This site on an acetyltransferase (GNAT) family protein from Burkholderiales poses a mixed chemical problem. A binder must cover hydrophobic side chains on a helix and its neighboring strand, satisfy the strand's exposed backbone, and accommodate nearby arginines. The binder here is a nanobody. All structures and changes in binding described are computed, not measured.

Target sequence: MSTPATTSRHQVCSPDAHVELSLNSEGGLAGYTVFNRLVELERRADRYLRAPHSKYDPAYQRRGLATAVYRWGLDAGLCLMTGARQSPGAHALWHALARRYELGYVDLRSKTLRYLGPQVRPQVLDDLHTRMILLGQGWTMDGFCAAAGMR

Starting nanobody: QVQLVESGGGSVQPGESLRLSCQASGRIISIIIMAWYRQAPGKQRELVARIYNDGRKEYGDSAWGRFTISRDNTRNTVYLQMTSLNVEDTAVYYCNGIFLLPRGRLTLEEYWGRGTQVTVSS

Co-folded model of the target and the binder:
């Protein structure tokens, strides 16, 4: 399957590939990062959008590993979306990434996304339907909105 | 498999400089993190410097202000420029890296070099 021209940047990774990156060290498995497909959305989003989750043994925490792996995904052309609630650490990680990648907020309801803007008020941020997104290499917010079927 | 090979260690006098190099070889899809650690006799291994895939750098307390980590992306090589060396810098310096590798499926793997001795004495 050949990659489409401009939209090939949106599918740098195979859209059907499971992306789980297990960390192996001298002592064995030390943790993982997964880039999950979003079952809450229509299948067309599977081509470019993932919900990352990381878990690492204490020896690898606070070494910036999750941030570096997410950056690799973004540089490979994936867009990333948070889950319904974030820990303070996860929130900080996403804002650290926002220094180099475009950050936006979306409302996720009934398998559809609605763009809320680059910033939201605190009460909107606390809403369980509000998600943060980060755009991967080659994406613009207009392009993301078009790909996701947003107006 | 990845192999990390350090070079540039040796004996110097206080106040002098050294530059360590570490080259990563093997089938590497992406370098996620590379770092230098050191271990002096009777002490625990400690972070000296770390460089991330976006070029951000982190320094351990003992290296701050005197040492600089850098990377040559075209040669998969990381450097540690050490200046104003003193006797407390005497240690084995280890290269460390976390890499994305193509092992049937994508994996993250951590590797250590064998170390290079740095000795600072008059």

Numbering is sequential along each chain, not by an antibody scheme. Initially, the binder's CDR3 pairs with the target strand at Ser22 and Asn24, CDR1 rests on the helix at Leu65 and Ala68, and CDR2 faces Arg63, Arg71 and Arg100. Each trial alters the parent sequence, the best design so far. Replaced residues always belong to the binder.

## Trial 1: positions 105 and 106

The binder carrying Arg105 to Thr and Leu106 to Val is predicted to underperform the parent sequence. In CDR3, Thr105 gives up the salt bridge to target Glu20, while the shorter Val106 keeps target Leu21 but loses Trp72. The pose shifts, and either loss could be responsible.

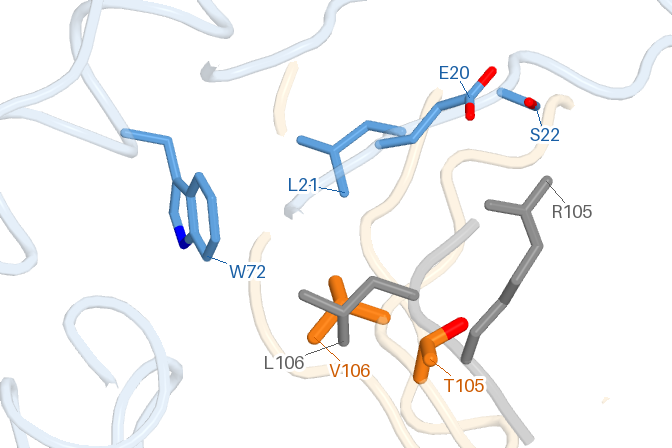
Arg105 to Thr and Leu106 to Val near target Glu20, Leu21 and Trp72, with old side chains gray, new ones orange and target residues blue. These views use one predicted model apiece and draw its polar contacts as dashes; the text follows the consensus of the predictions, so the two can differ.

## Trial 2: position 53

With Asn53 to Val, binding should weaken. This CDR2 asparagine lies against target Ala68 and hydrogen-bonds to its backbone. Valine has no polar side-chain group and meets target Val12 instead, while binder Leu106 loses target Trp72. The amide probably helps seat the binder on the helix.

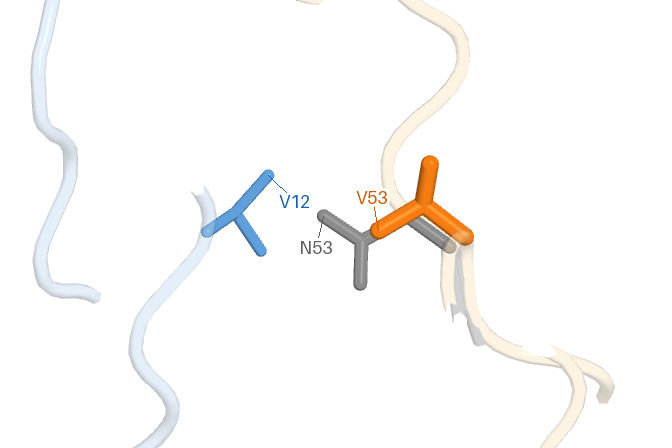
Asn53 to Val beside target Val12, with the old binder laid onto the new pose.

## Trial 3: positions 32 and 52

For Ile32 to Val with Tyr52 to Phe, association is predicted to be less favorable. Val32 in CDR1 still touches target Ala68. Phe52 in CDR2, lacking the hydroxyl, stays against target Arg63 but loses the hydrogen bond to its backbone and the contact with Gly64. The pose moves, and the two effects cannot be separated.

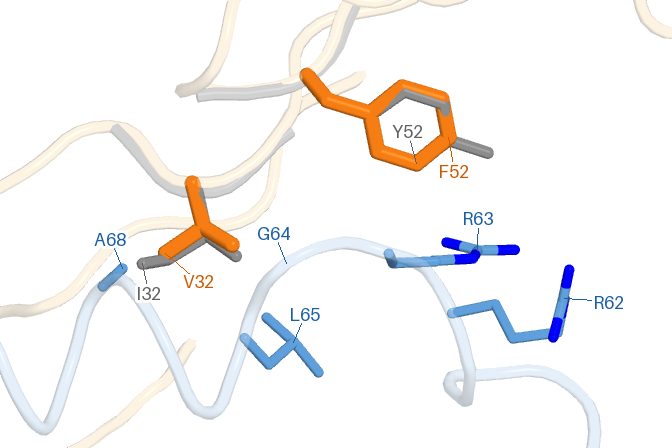
Ile32 to Val and Tyr52 to Phe near target Arg63, Gly64 and Ala68, with the old binder laid onto the new pose.

## Trial 4: positions 54 and 98

When Asp54 to Trp and Ile98 to Gln are introduced, the modelled complex is far weaker. No reliable pose emerges. In the parent sequence, Asp54 forms salt bridges with target Arg71 and Arg100, and Ile98 in CDR3 covers target Leu65. A bulky ring at the first position or a polar amide at the second could be disruptive.

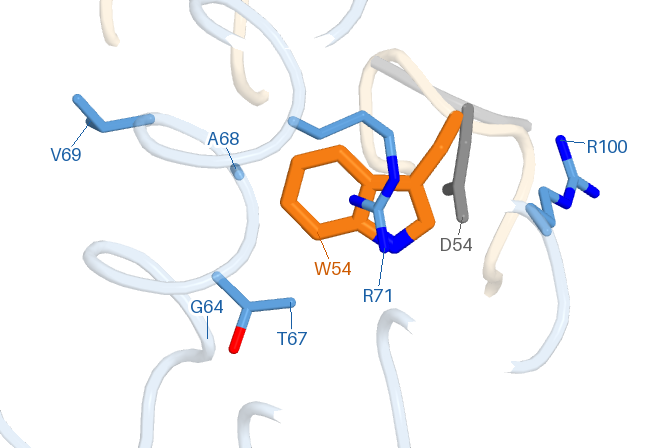
Asp54 to Trp near target Arg71 and Arg100, with the variant laid onto the earlier pose.

## Trial 5: positions 32 and 53

The prediction for Ile32 to Phe with Asn53 to Ser is essentially unaltered binding. Phe32 extends beyond target Ala68 to Leu21, Val69 and Trp72. However, Ser53 abandons the bond to the Ala68 backbone, and binder Leu108 loses target Val69. Gains and losses may cancel, and the parent sequence stays.

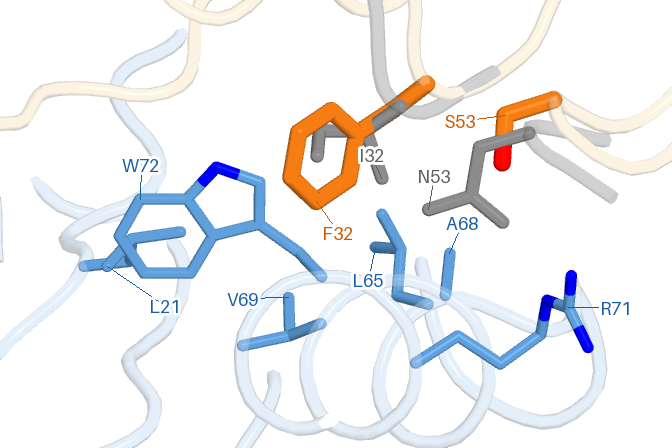
Ile32 to Phe and Asn53 to Ser near target Leu21, Ala68, Val69 and Trp72.

## Trial 6: positions 102 and 109

Two replacements are made in CDR3, Pro102 to Arg and Glu109 to Gln, and the predicted outcome is an improvement. Neither residue at 102 holds a steady contact. Glu109 only grazes the target strand, whereas neutral Gln109 settles against Asn24. Binder Thr107 gains hydrogen bonds to target Asn24 and the Ser22 backbone, and binder Ile98 reaches target Leu23. A better-seated loop is a plausible explanation, though neither replacement is tested alone. Both enter the parent sequence.

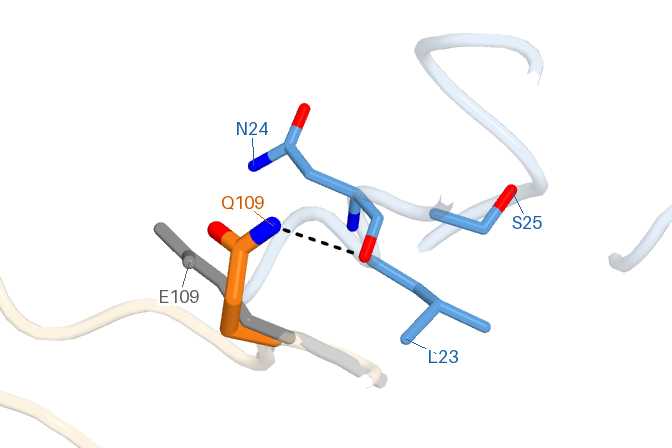
Glu109 to Gln beside target Leu23, Asn24 and Ser25.

## Trial 7: positions 32 and 110

The binder carrying Ile32 to Phe and Glu110 to Asp is expected to bind less well than the parent sequence. Phe32 again spreads across the hydrophobic patch, but binder Leu106 loses target Leu21. Asp110 preserves the glutamate's contacts with target Asn24, Ser25 and Tyr60. The ring may compete with CDR3 for space, although the contacts do not clearly explain the decline.

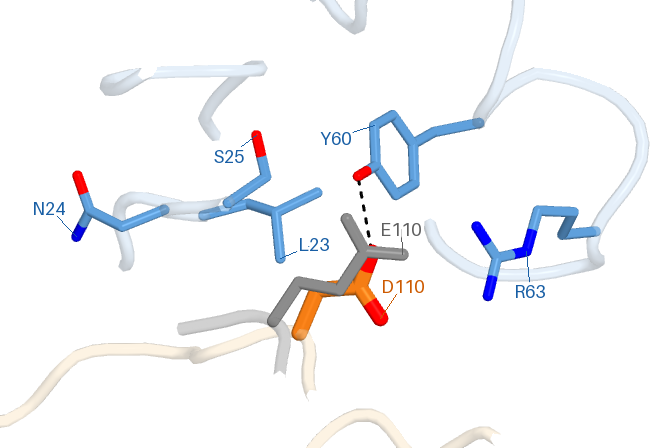
Glu110 to Asp near target Asn24, Ser25 and Tyr60.

## Trial 8: position 52

With Tyr52 to Thr, binding should strengthen. Threonine surrenders the hydrogen bond to the target's Arg63 backbone and only brushes Arg63, Gly64 and Ala68. The contacts do not account for the gain; perhaps a smaller side chain fits more easily here than a ring. Thr52 is carried forward.

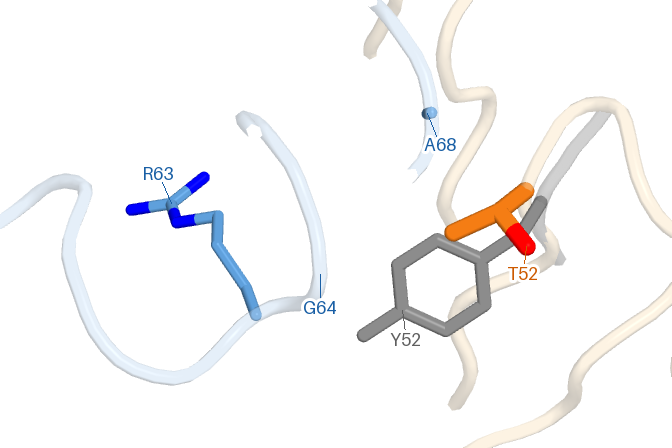
Tyr52 to Thr near target Arg63, Gly64 and Ala68.

## Trial 9: positions 54 and 56

For Asp54 to Gly with Arg56 to Ser, association is predicted to be more favorable. By now Asp54 merely rests against target Arg71, and binder Asn53 takes up that contact as glycine withdraws. Ser56 stays clear of the target and removes a positive charge near target Arg63. Extra room in CDR2 or reduced repulsion could help. Both replacements are kept.

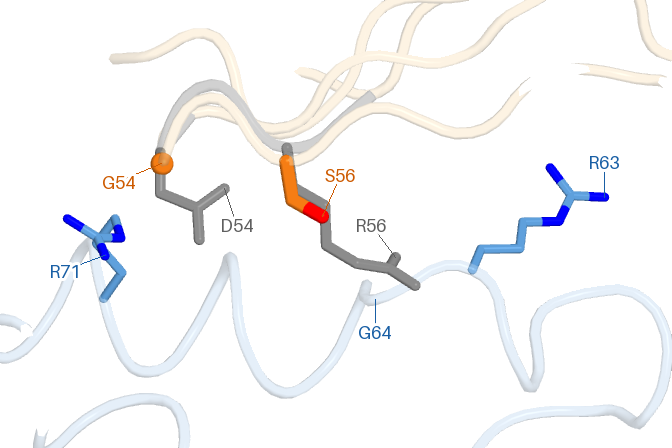
Asp54 to Gly and Arg56 to Ser near target Arg63, Gly64 and Arg71.

## Trial 10: positions 96 and 107

When Asn96 to Asp and Thr107 to Gly are introduced, the modelled complex is much weaker. Its pose is too uncertain to interpret. Asn96 scarcely meets target Arg63 in the parent sequence, while Thr107 hydrogen-bonds to the target's Ser22 backbone. Glycine may loosen this stretch of CDR3, but the new charge at 96 could also contribute.

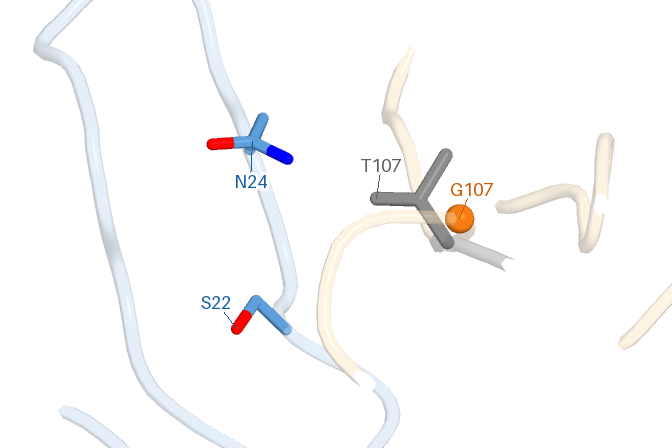
Thr107 to Gly beside target Ser22 and Asn24, with the variant laid onto the earlier pose.

## Trial 11: position 108

The prediction for Leu108 to Phe is severely impaired binding. Leucine nestles among target Leu21, Leu23 and Val69, and its backbone pairs with Ser22 and Asn24. Phenylalanine pairs with Glu20 and Ser22 instead, two residues along the strand. Binder Leu100 and Leu106 lose target Leu21, and binder Gln109 loses Asn24. The ring apparently does not fit in the original register.

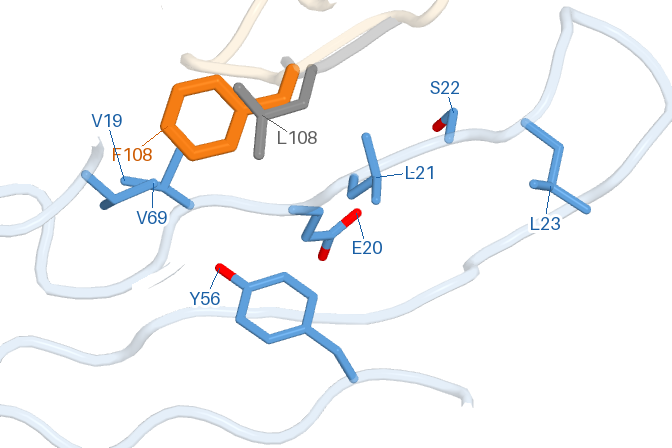
Leu108 to Phe near target Glu20, Leu21, Ser22, Leu23 and Val69.

## Trial 12: positions 52 and 54

The replacements are Thr52 to Ser and Gly54 to Asp, and the predicted outcome is little change. Where threonine and glycine make only glancing contact, Ser52 hydrogen-bonds to target Arg71, and Asp54 forms a salt bridge with it and a backbone hydrogen bond to target Arg100. These exposed interactions may only repay the cost of displacing water. The parent sequence stands.

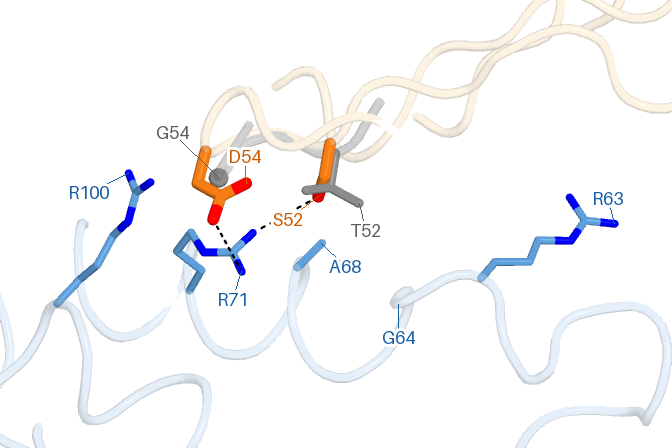
Thr52 to Ser and Gly54 to Asp near target Arg71 and Arg100.

## Trial 13: positions 33 and 108

The binder carrying Ile33 to Thr and Leu108 to Ile is predicted to fall short of the parent sequence. Thr33 in CDR1 largely lets go of target Leu65. Ile108 loses target Leu23 and Val69 and slips to pair with Glu20 and Ser22, as phenylalanine does. The repeated slip suggests that shape matters here beyond hydrophobicity, though Thr33 may share the cost.

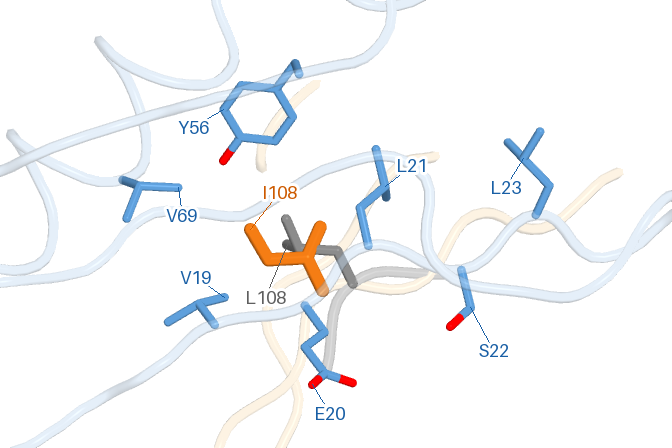
Leu108 to Ile near target Val19, Glu20, Leu21 and Ser22.

## Trial 14: positions 98 and 107

With Ile98 to Arg and Thr107 to Ser, binding should weaken sharply. No dependable pose is found. Arginine would put a charge where isoleucine covers target Leu23 and Leu65, close to Arg63. Serine retains a hydroxyl that could reach the target's Ser22 backbone, but lacks threonine's strand-favoring branch. Either could matter.

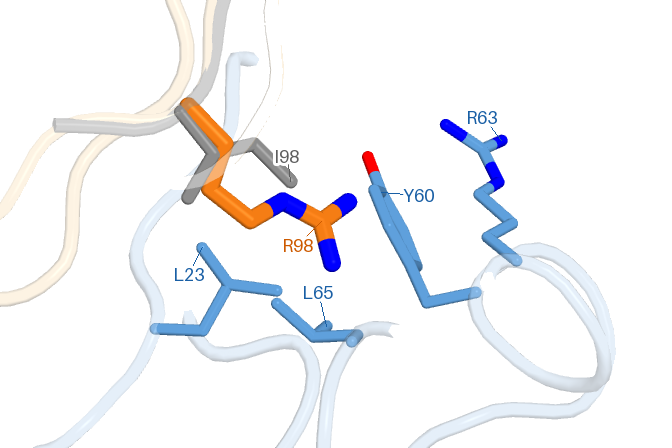
Ile98 to Arg near target Leu23, Arg63 and Leu65, with the variant laid onto the earlier pose.

## Trial 15: positions 50 and 54

For Arg50 to Leu with Gly54 to His, association is predicted to be disfavored. Leu50 in CDR2 keeps contact with target Arg63 while removing a like charge. His54 leans on target Arg71, which binder Asn53 no longer touches. A ring at 54 may crowd the loop, but its effect is not isolated.

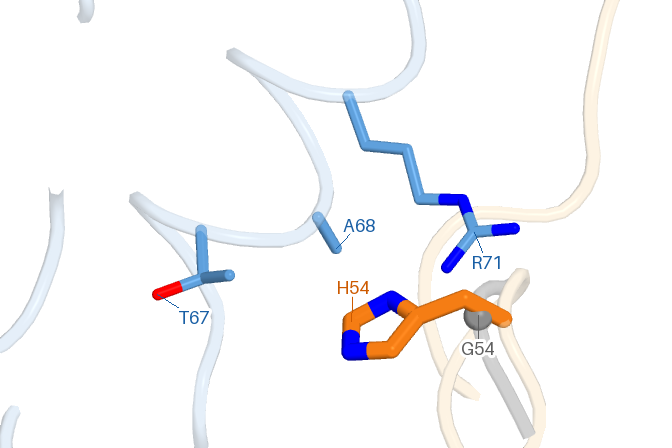
Gly54 to His near target Thr67, Ala68 and Arg71.

## What the target wants

The best design comes from trial 9 and carries Tyr52 to Thr, Asp54 to Gly, Arg56 to Ser, Pro102 to Arg and Glu109 to Gln. It has a confidently modelled interface and is predicted to bind far better than the starting nanobody.

Final nanobody: QVQLVESGGGSVQPGESLRLSCQASGRIISIIIMAWYRQAPGKQRELVARITNGGSKEYGDSAWGRFTISRDNTRNTVYLQMTSLNVEDTAVYYCNGIFLLRRGRLTLQEYWGRGTQVTVSS

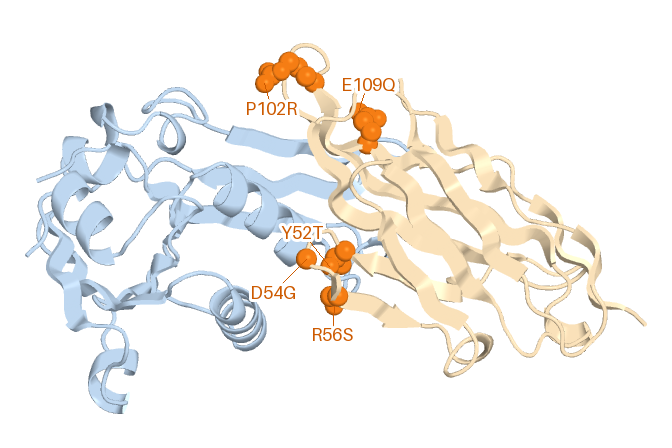
The final complex, with the target pale blue, the binder pale orange and side chains that differ from the start as orange spheres.

The predictions favor a CDR3 held in register with target Ser22 and Asn24. Binder position 108 prefers leucine, flanked by Thr107, Gln109 and Glu110, which hydrogen-bonds to target Tyr60. Aliphatic side chains at binder positions 32, 33, 98, 100 and 106 cover target Leu21, Leu23, Leu65, Ala68 and Trp72. In CDR2, the predictions favor Asn53 for its bond to the target's Ala68 backbone, with small residues at 52, 54 and 56.

They argue against phenylalanine or isoleucine at 108 and valine at 53. Polar or charged residues at 98, rings at 54 and trimming Thr107 also look risky, though each is tested only alongside another replacement. Extra polar bonds to the target's Arg71 and Arg100 bring no clear predicted gain.